A binder for this site on a DUF2283 domain-containing protein from Bacteroidota must accommodate two kinds of chemistry side by side: charged groups that favor water, and aliphatic side chains that favor burial. The binder here is an antibody Fv. All structures and binding outcomes that follow are computed, and none has been measured.

Target: MKYRIDIGSPVDYEELVAYVIINGQQVALINQDKGSNAVMVELLDTHANGKGVEFDVLIEALQKAKKILLG

Starting Fv: VH: EVQLVESGGGLMRPGGSLKLSCAASGFTFSKYFMSWVRQTPEKRLEWVAYINSDGDLPYYADTEKGRFTISRDNAKNTLYLQLSSLKIEDTAMYYCVRIDVKRGGLDYWGQGTSVTVSS VL: DIKMTQSPSSMYASLGERVTFTCKASQDVETLVSWFQQRPGKSPKTLIYRTSKLFDGVPSRFSGSGSGQDYSLTISSLEYEDMGVYFCLQHGGGTMTFGGGTKLELK

Co-folded model of the target and the binder:
């Protein structure tokens, strides 16, 4: 698998979120608290991986996560 | 009305293979995640696998890694579970279960199909 | 792995009694907890999702609550049709783990 998309419900958010996981590390959080027309991405630090994540894999994962949340 | 109908179970010997099917009707199959959950003879429920709506993100329980394959055919409204290298411990009732991601939970269960593995 | 501990394994109650089932997770599960009822010889049936939300057609005598690691299901006034086994499930973090179940029997 190039990535995982996990659904969460952390206390800081009113709606479900999607966690984007690449190489076993969470790299982004997708939320919809501002509504389905204003989906937001929180990008997380990947410096511990040393080289970051592949560009095309990240883009595909973010698009998939948004599709999953919005249905 | 939501319906999930499992089939393909049977009596198997250890090391065998079996493919389970779940025919779905009464809803737009391609909008939902789907899962397999099994119930052992001791009545414990164990998650086996789930798969996203598009069928390209399969997820497996650690204990089943590498032996089972979940897949779906959205054109046929059918969920599959390929069981390989069967063990006695795989003896269970296998349930097809729908996942509603927007509600955040499992919602509808099928009636199950029985798999028995014995020597 | 996340463990879900249900206790006790069985309980007895009288009709009209308030009954509470509990589940404890081994870590925070972000309220992604569901409850199911299984009557003898039947498949499980969903009662509660996301800790406290009633599934369609479930009687209002059922309610759920919890946060973090501690979750409960309550029947406010027990009826005959409520006999069976009750299971909790966590489904946060990309995995799913069921509790061992609690069997509810009439006194």
């Amino acid at each position: 698998m190039k990535y995982r998309i996990d659904i969460g419900s952390p206390v800081d958010y009113e709606e479900l979120v999607a966690y984007v996981i690449i190489n076993g590390q969470q790299v982004a959080l997708i939320n919809q608290d501002k509504g389905s027309n204003a989906v937001m991405v929180e990008l997380l630090d990947t410096h511990a991986n040393g080289k970051g994540v592949e560009f095309d894999v990240l883009i595909e994962a973010l698009q998939k996560a948004k599709k999953i949340l919005l249905g | 009305e939501v319906q999930l109908v499992e089939s393909g179970g049977g009596l198997m010997r250890p090391g065998g293979s079996l493919k389970l099917s779940c025919a779905a009707s009464g809803f737009t199959f391609s909008k939902y995640f789907m899962s397999w959950v099994r119930q052992t003879p001791e009545k414990r429920l164990e998650w086996v696998a789930y798969i996203n709506s598009d069928g390209d993100l399969p997820y497996y329980a650690d204990t089943e890694k590498g032996r089972f394959t979940i897949s779906r055919d959205n054109a046929k409204n059918t969920l599959y579970l390929q069981l390989s290298s069967l063990k006695i411990e795989d003896t269970a009732m296998y349930y097809c279960v729908r996942i509603d991601v927007k509600r955040g939970g499992l919602d509808y269960w099928g009636q199950g199909t029985s798999v028995t593995v014995s020597s | 792995d996340i463990k879900m501990t249900q206790s006790p394994s069985s309980m007895y109650a009288s009709l009209g009694e308030r009954v509470t089932f509990t589940c404890k997770a081994s870590q925070d599960v972000e309220t992604l907890v569901s409850w199911f009822q299984q009557r003898p010889g039947k498949s499980p049936k969903t009662l509660i999702y996301r800790t406290s939300k009633l599934f369609d057609g479930v009687p209002s005598r059922f309610s759920g609550s919890g946060s973090g690691q501690d979750y409960s299901l309550t029947i406010s006034s027990l009826e005959y049709e409520d006999m069976g086994v009750y299971f909790c499930l966590q489904h946060g973090g990309g995995t799913m783990t069921f509790g061992g179940g609690t069997k509810l029997e009439l006194k």

Numbering is sequential along each chain. H: and L: mark the heavy and light chains, and unprefixed residues belong to the target.

The starting design is the first lead. Its CDR-H2 forms salt bridges with the helical Lys64 and Lys67 and meets the target's N-terminal segment. H:Phe33 rests on Ile68 and H:Val101 on Ile7, while the light chain reaches Arg4, Gly8 to Pro10, Leu16 and Tyr19.

The mutant H:Leu57→His, scored against the target, shows a large loss in predicted affinity. In CDR-H2, the leucine nestles against Met1, Tyr3, Ile5 and Lys64. The mutant yields no reliable pose, but a polar ring is plausibly a poor occupant of this largely nonpolar niche.

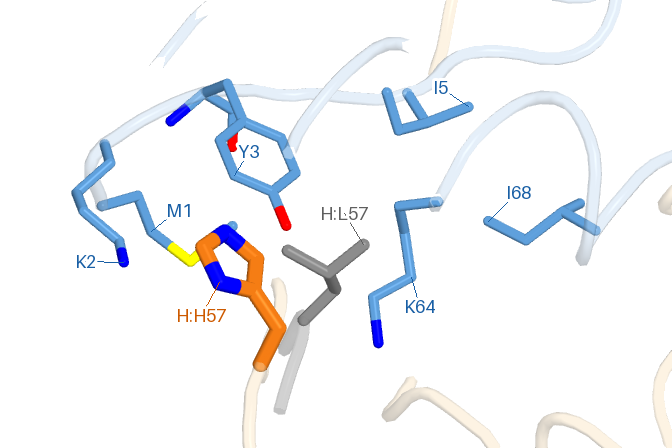
H:Leu57→His overlaid on the earlier pose near Met1, Tyr3, Ile5 and Lys64, with the old side chain gray, the new one orange and target residues blue. Only one of the repeated predictions is pictured each time, with dashes for its possible hydrogen bonds; only those that persist from model to model count as bonds in the text.

With H:Leu57→Gln in place, predicted binding falls, though less steeply. The pose is again uncertain. Glutamine is flexible but ends in a polar amide, so both results suggest a preference for hydrocarbon here.

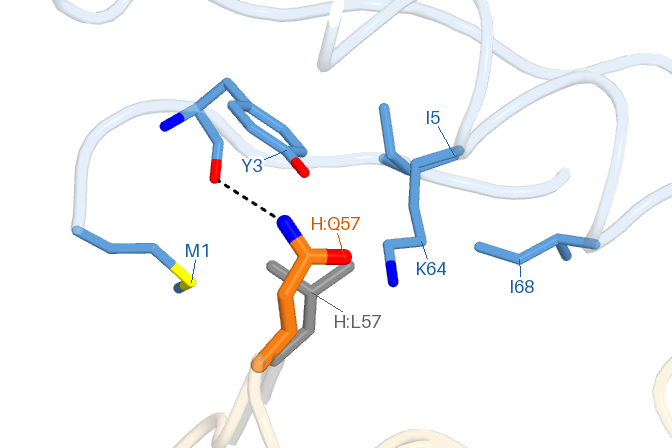
H:Leu57→Gln with Met1, Tyr3, Ile5, Lys64 and Ile68.

In simulations of the complex, the H:Asn52→Asp mutant is predicted to bind more favorably than the current lead. This CDR-H2 asparagine only grazes Lys64, whereas aspartate forms a salt bridge with it. Adding charge with almost no change of shape probably accounts for the gain, and the mutant becomes the lead.

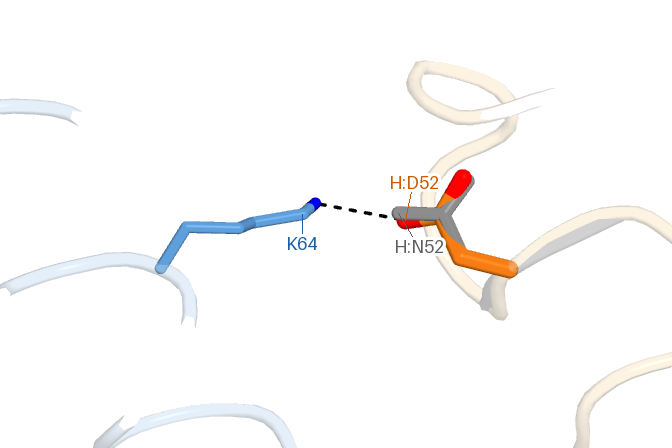
H:Asn52→Asp beside Lys64.

After H:Asp56→Tyr, modelled binding moves downward. The aspartate, also in CDR-H2, pairs with Lys64, while tyrosine merely brushes Glu60. That ion pair appears to matter even with other carboxylates on the same lysine.

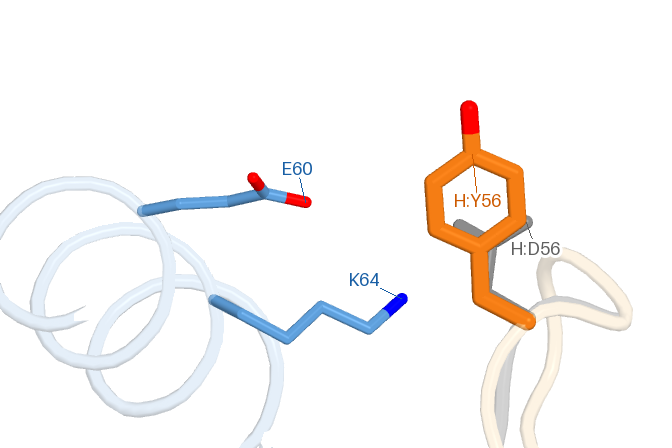
H:Asp56→Tyr with Glu60 and Lys64.

The mutant H:Asp52→Phe gives a loss in predicted affinity. The ring lies against Ile5, Lys64 and Ile68, H:Tyr59 gains contact with Met1, and the L:Gly94 backbone hydrogen-bonds to Arg4. However, the salt bridge at H:52 disappears, as does that between H:Asp54 and Lys67. The added contacts seem not to repay the lost ion pairs.

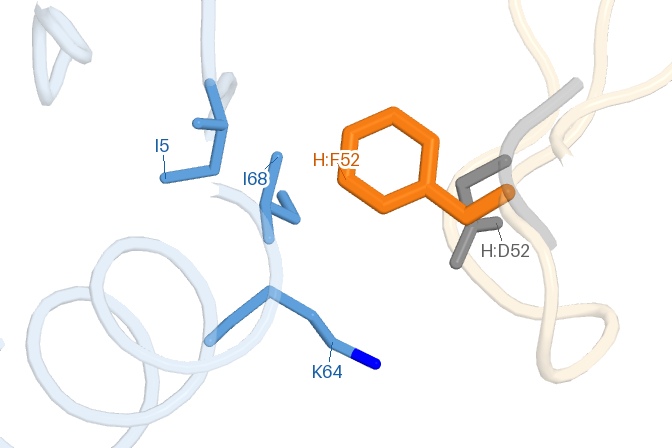
H:Asp52→Phe among Ile5, Lys64 and Ile68.

With H:Gly104→Glu, L:Gly93→Ala and L:Gly94→Arg in place, predicted binding falls sharply. The CDR-H3 glycine hardly reaches Leu16, and its replacement presses a charged side chain against Ile7 and Leu16. In CDR-L3, the glycines skirt Arg4 and Asp6; alanine holds no lasting contact, and arginine brings positive charge close to Arg4. L:Glu30 also loses its packing against Tyr19. Repulsion and charge burial are both plausible costs, but the mutations cannot be judged separately.

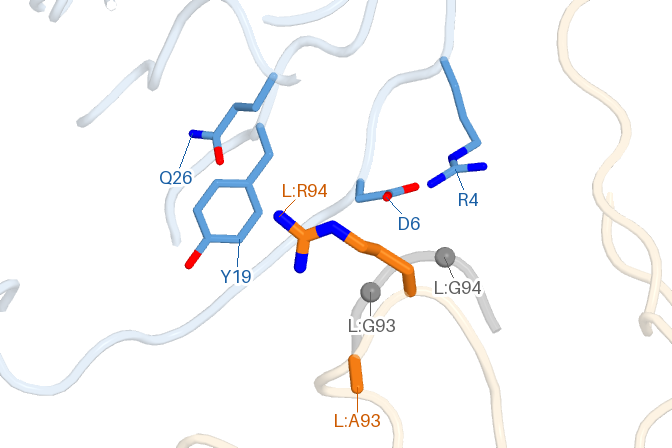
L:Gly94→Arg and L:Gly93→Ala with Arg4, Asp6, Tyr19 and Gln26.

The H:Phe33→Met mutant is computed to bind about as favorably as the current lead. This CDR-H1 position largely withdraws from Ile68, but H:Val101 gains contact with that residue and H:Asp54 packs against Lys67, perhaps in compensation. Phenylalanine is retained.

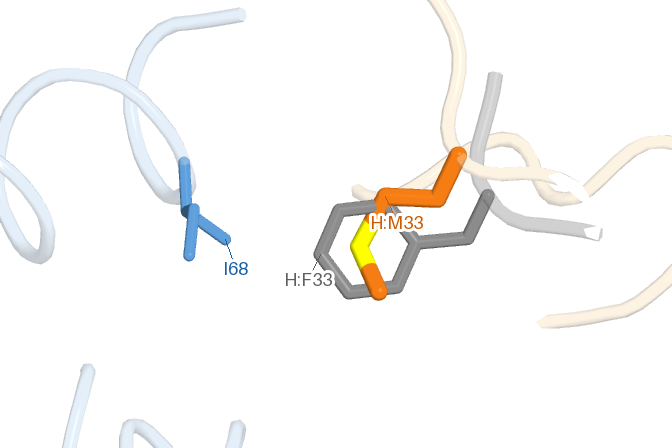
H:Phe33→Met beside Ile68.

After H:Tyr59→Ile, L:Arg50→Lys and L:Gly93→Arg, computed binding moves downward. Isoleucine preserves the CDR-H2 contact with Arg4 but cannot make tyrosine's hydrogen bond to the Ile5 backbone. In CDR-L2, lysine hydrogen-bonds to Ser9, where arginine lay against Leu16. The new CDR-L3 arginine only skims Asp6, and H:Leu57 loses Met1. Any of these changes may contribute.

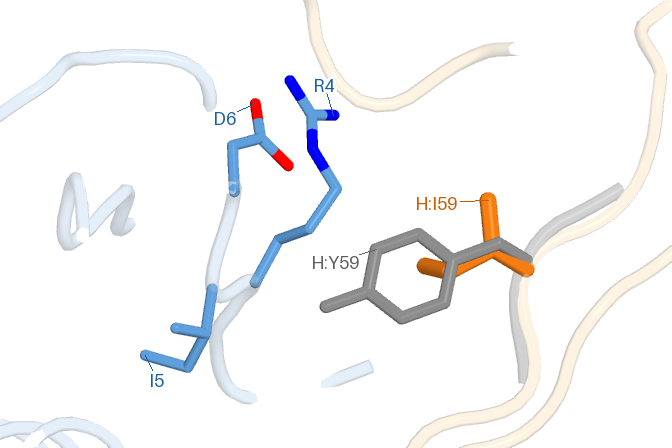
H:Tyr59→Ile with Arg4, Ile5 and Asp6.

The mutant combining H:Leu57→Asn, H:Val101→Ala and L:Gly94→Ser shows a large loss in predicted affinity. No dependable pose emerges. A polar residue again replaces the leucine, consistent with the earlier losses there, but shortening the valine that covers Ile7, or adding a side chain near Arg4 and Asp6, could also be costly.

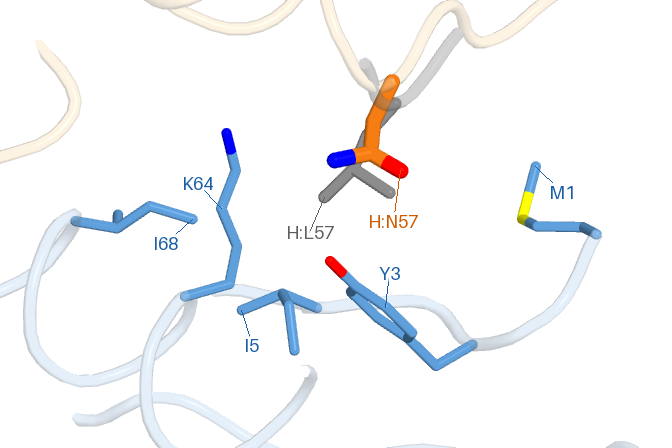
H:Leu57→Asn with Met1, Tyr3, Ile5, Lys64 and Ile68.

With L:Glu30→Val in place, modelled binding falls. This CDR-L1 glutamate hydrogen-bonds to Tyr19 and the Ser9 backbone while lying against Ser9, Pro10 and Tyr19. Valine keeps no persistent contact, and L:Leu32 loses Gly8. The position seems to need both reach and a hydrogen-bond acceptor.

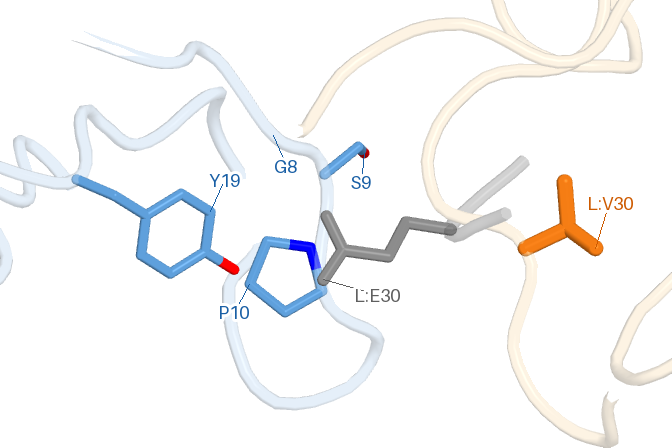
L:Glu30→Val with Gly8, Ser9, Pro10 and Tyr19.

The mutant carrying H:Asp100→Ser, L:Gly92→Phe and L:Met96→Leu is predicted to bind about as well as the current lead. Neither H:100 in CDR-H3 nor L:96 in CDR-L3 engages the target steadily, before or after. Position L:92 trades a glancing contact with Ile7 for one with Tyr19, leaving the ring little used. H:Val101 gains Ile68 without evident benefit, and the set is not kept.

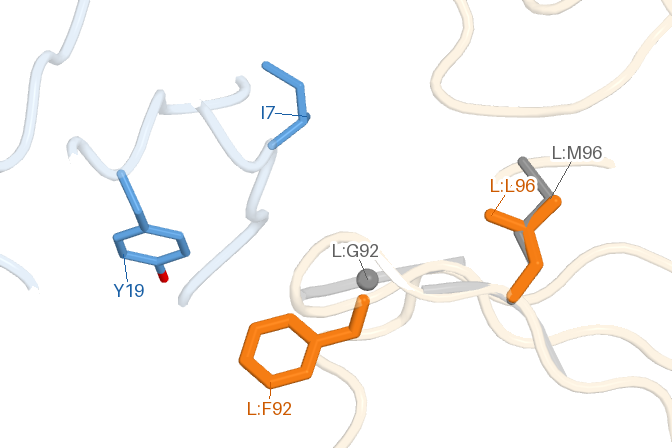
L:Gly92→Phe and L:Met96→Leu with Ile7 and Tyr19.

After H:Asp52→Tyr, predicted binding moves far downward. Tyrosine packs against Ile5, Lys64 and Ile68 and hydrogen-bonds to the Ile5 backbone, but the salt bridge is forfeited and H:Leu57 loses Ile5. As with phenylalanine, bulk appears a poor exchange for charge, and crowding of the leucine may deepen the loss.

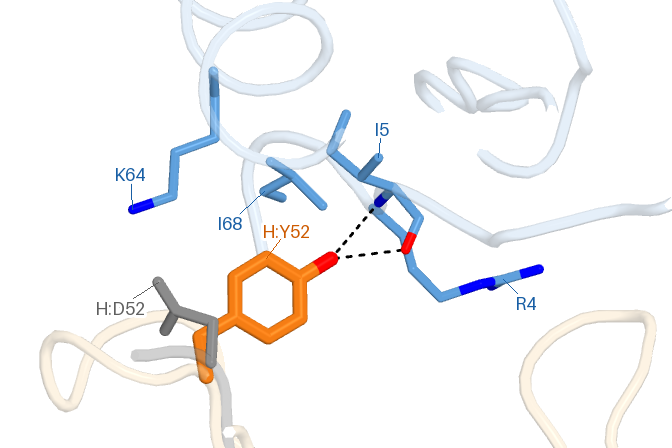
H:Asp52→Tyr with Arg4, Ile5, Lys64 and Ile68.

The mutant L:Ser52→Asn shows essentially no change in predicted affinity. Neither residue at this CDR-L2 position makes sustained contact with the target, which fits the neutral result. The lead is unchanged.

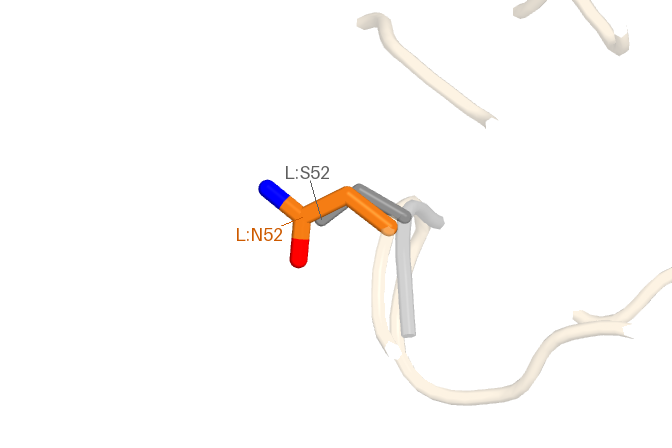
L:Ser52→Asn, with no target residue close enough to be drawn.

With H:Gly104→Ala in place, predicted binding rises. The added methyl group turns a marginal approach to Leu16 into packing. It probably buries nonpolar surface without the charge that glutamate brought here, and may also stiffen CDR-H3. This mutant becomes the lead.

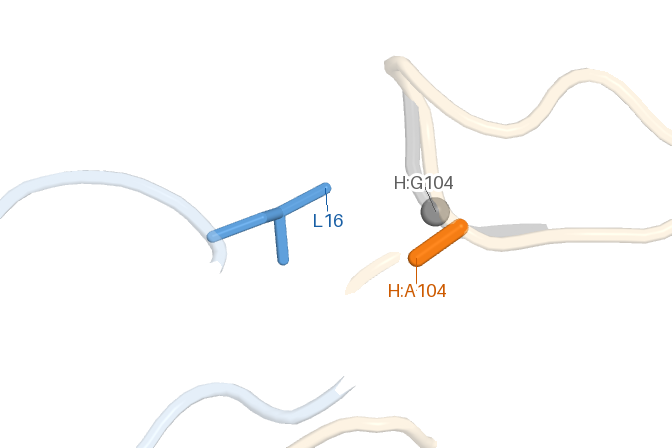
H:Gly104→Ala beside Leu16.

In simulation, the mutant carrying H:Asp100→Ser, L:His91→Phe and L:Met96→Leu is predicted to bind more favorably than the current lead. The CDR-L3 histidine has no stable contact, whereas phenylalanine packs against Ile7; the serine and leucine make no steady contact, like their predecessors. H:Val101 gains Ile68, while hydrogen bonds from H:Lys102 to the Leu70 backbone and from L:Arg50 to Ser9 are lost. Since the other two mutations appeared in a neutral mutant, phenylalanine is the likeliest source of the gain, although it is never tested alone. All three are kept.

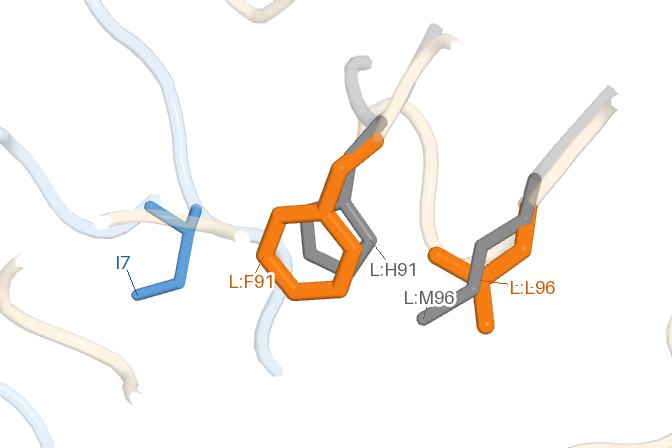
L:His91→Phe and L:Met96→Leu with Ile7.

This mutant is the best design overall, carrying H:Asn52→Asp, H:Asp100→Ser, H:Gly104→Ala, L:His91→Phe and L:Met96→Leu. It is predicted to bind far better than the starting Fv, with a confidently modelled interface.

Final Fv: VH: EVQLVESGGGLMRPGGSLKLSCAASGFTFSKYFMSWVRQTPEKRLEWVAYIDSDGDLPYYADTEKGRFTISRDNAKNTLYLQLSSLKIEDTAMYYCVRISVKRAGLDYWGQGTSVTVSS VL: DIKMTQSPSSMYASLGERVTFTCKASQDVETLVSWFQQRPGKSPKTLIYRTSKLFDGVPSRFSGSGSGQDYSLTISSLEYEDMGVYFCLQFGGGTLTFGGGTKLELK

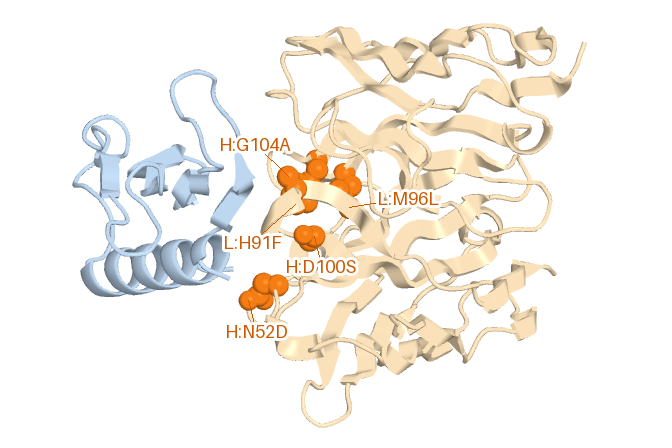
The final complex, with the target pale blue, the binder pale orange and side chains that differ from the start as orange spheres.

The predictions favor a binder that answers each patch in kind. Lys64 and Lys67 call for carboxylates at H:52, H:54 and H:56, with leucine at H:57 in the adjoining niche. Ile7, Leu16 and Ile68 suit nonpolar partners: alanine at H:104, probably phenylalanine at L:91 and valine at H:101, and either phenylalanine or methionine at H:33. Glutamate at L:30 supplies hydrogen bonds to Ser9 and Tyr19. On weaker evidence, H:Tyr59 is worth keeping for its bond to Ile5, as are the glycines at L:93 and L:94, whose backbones bond to Arg4 and Asp6 in the final model. The predictions disfavor aromatic rings in place of the aspartates at H:52 and H:56, polar residues at H:57, a short hydrophobe at L:30 and, more tentatively, positive charge near Arg4 or a carboxylate against Ile7 and Leu16.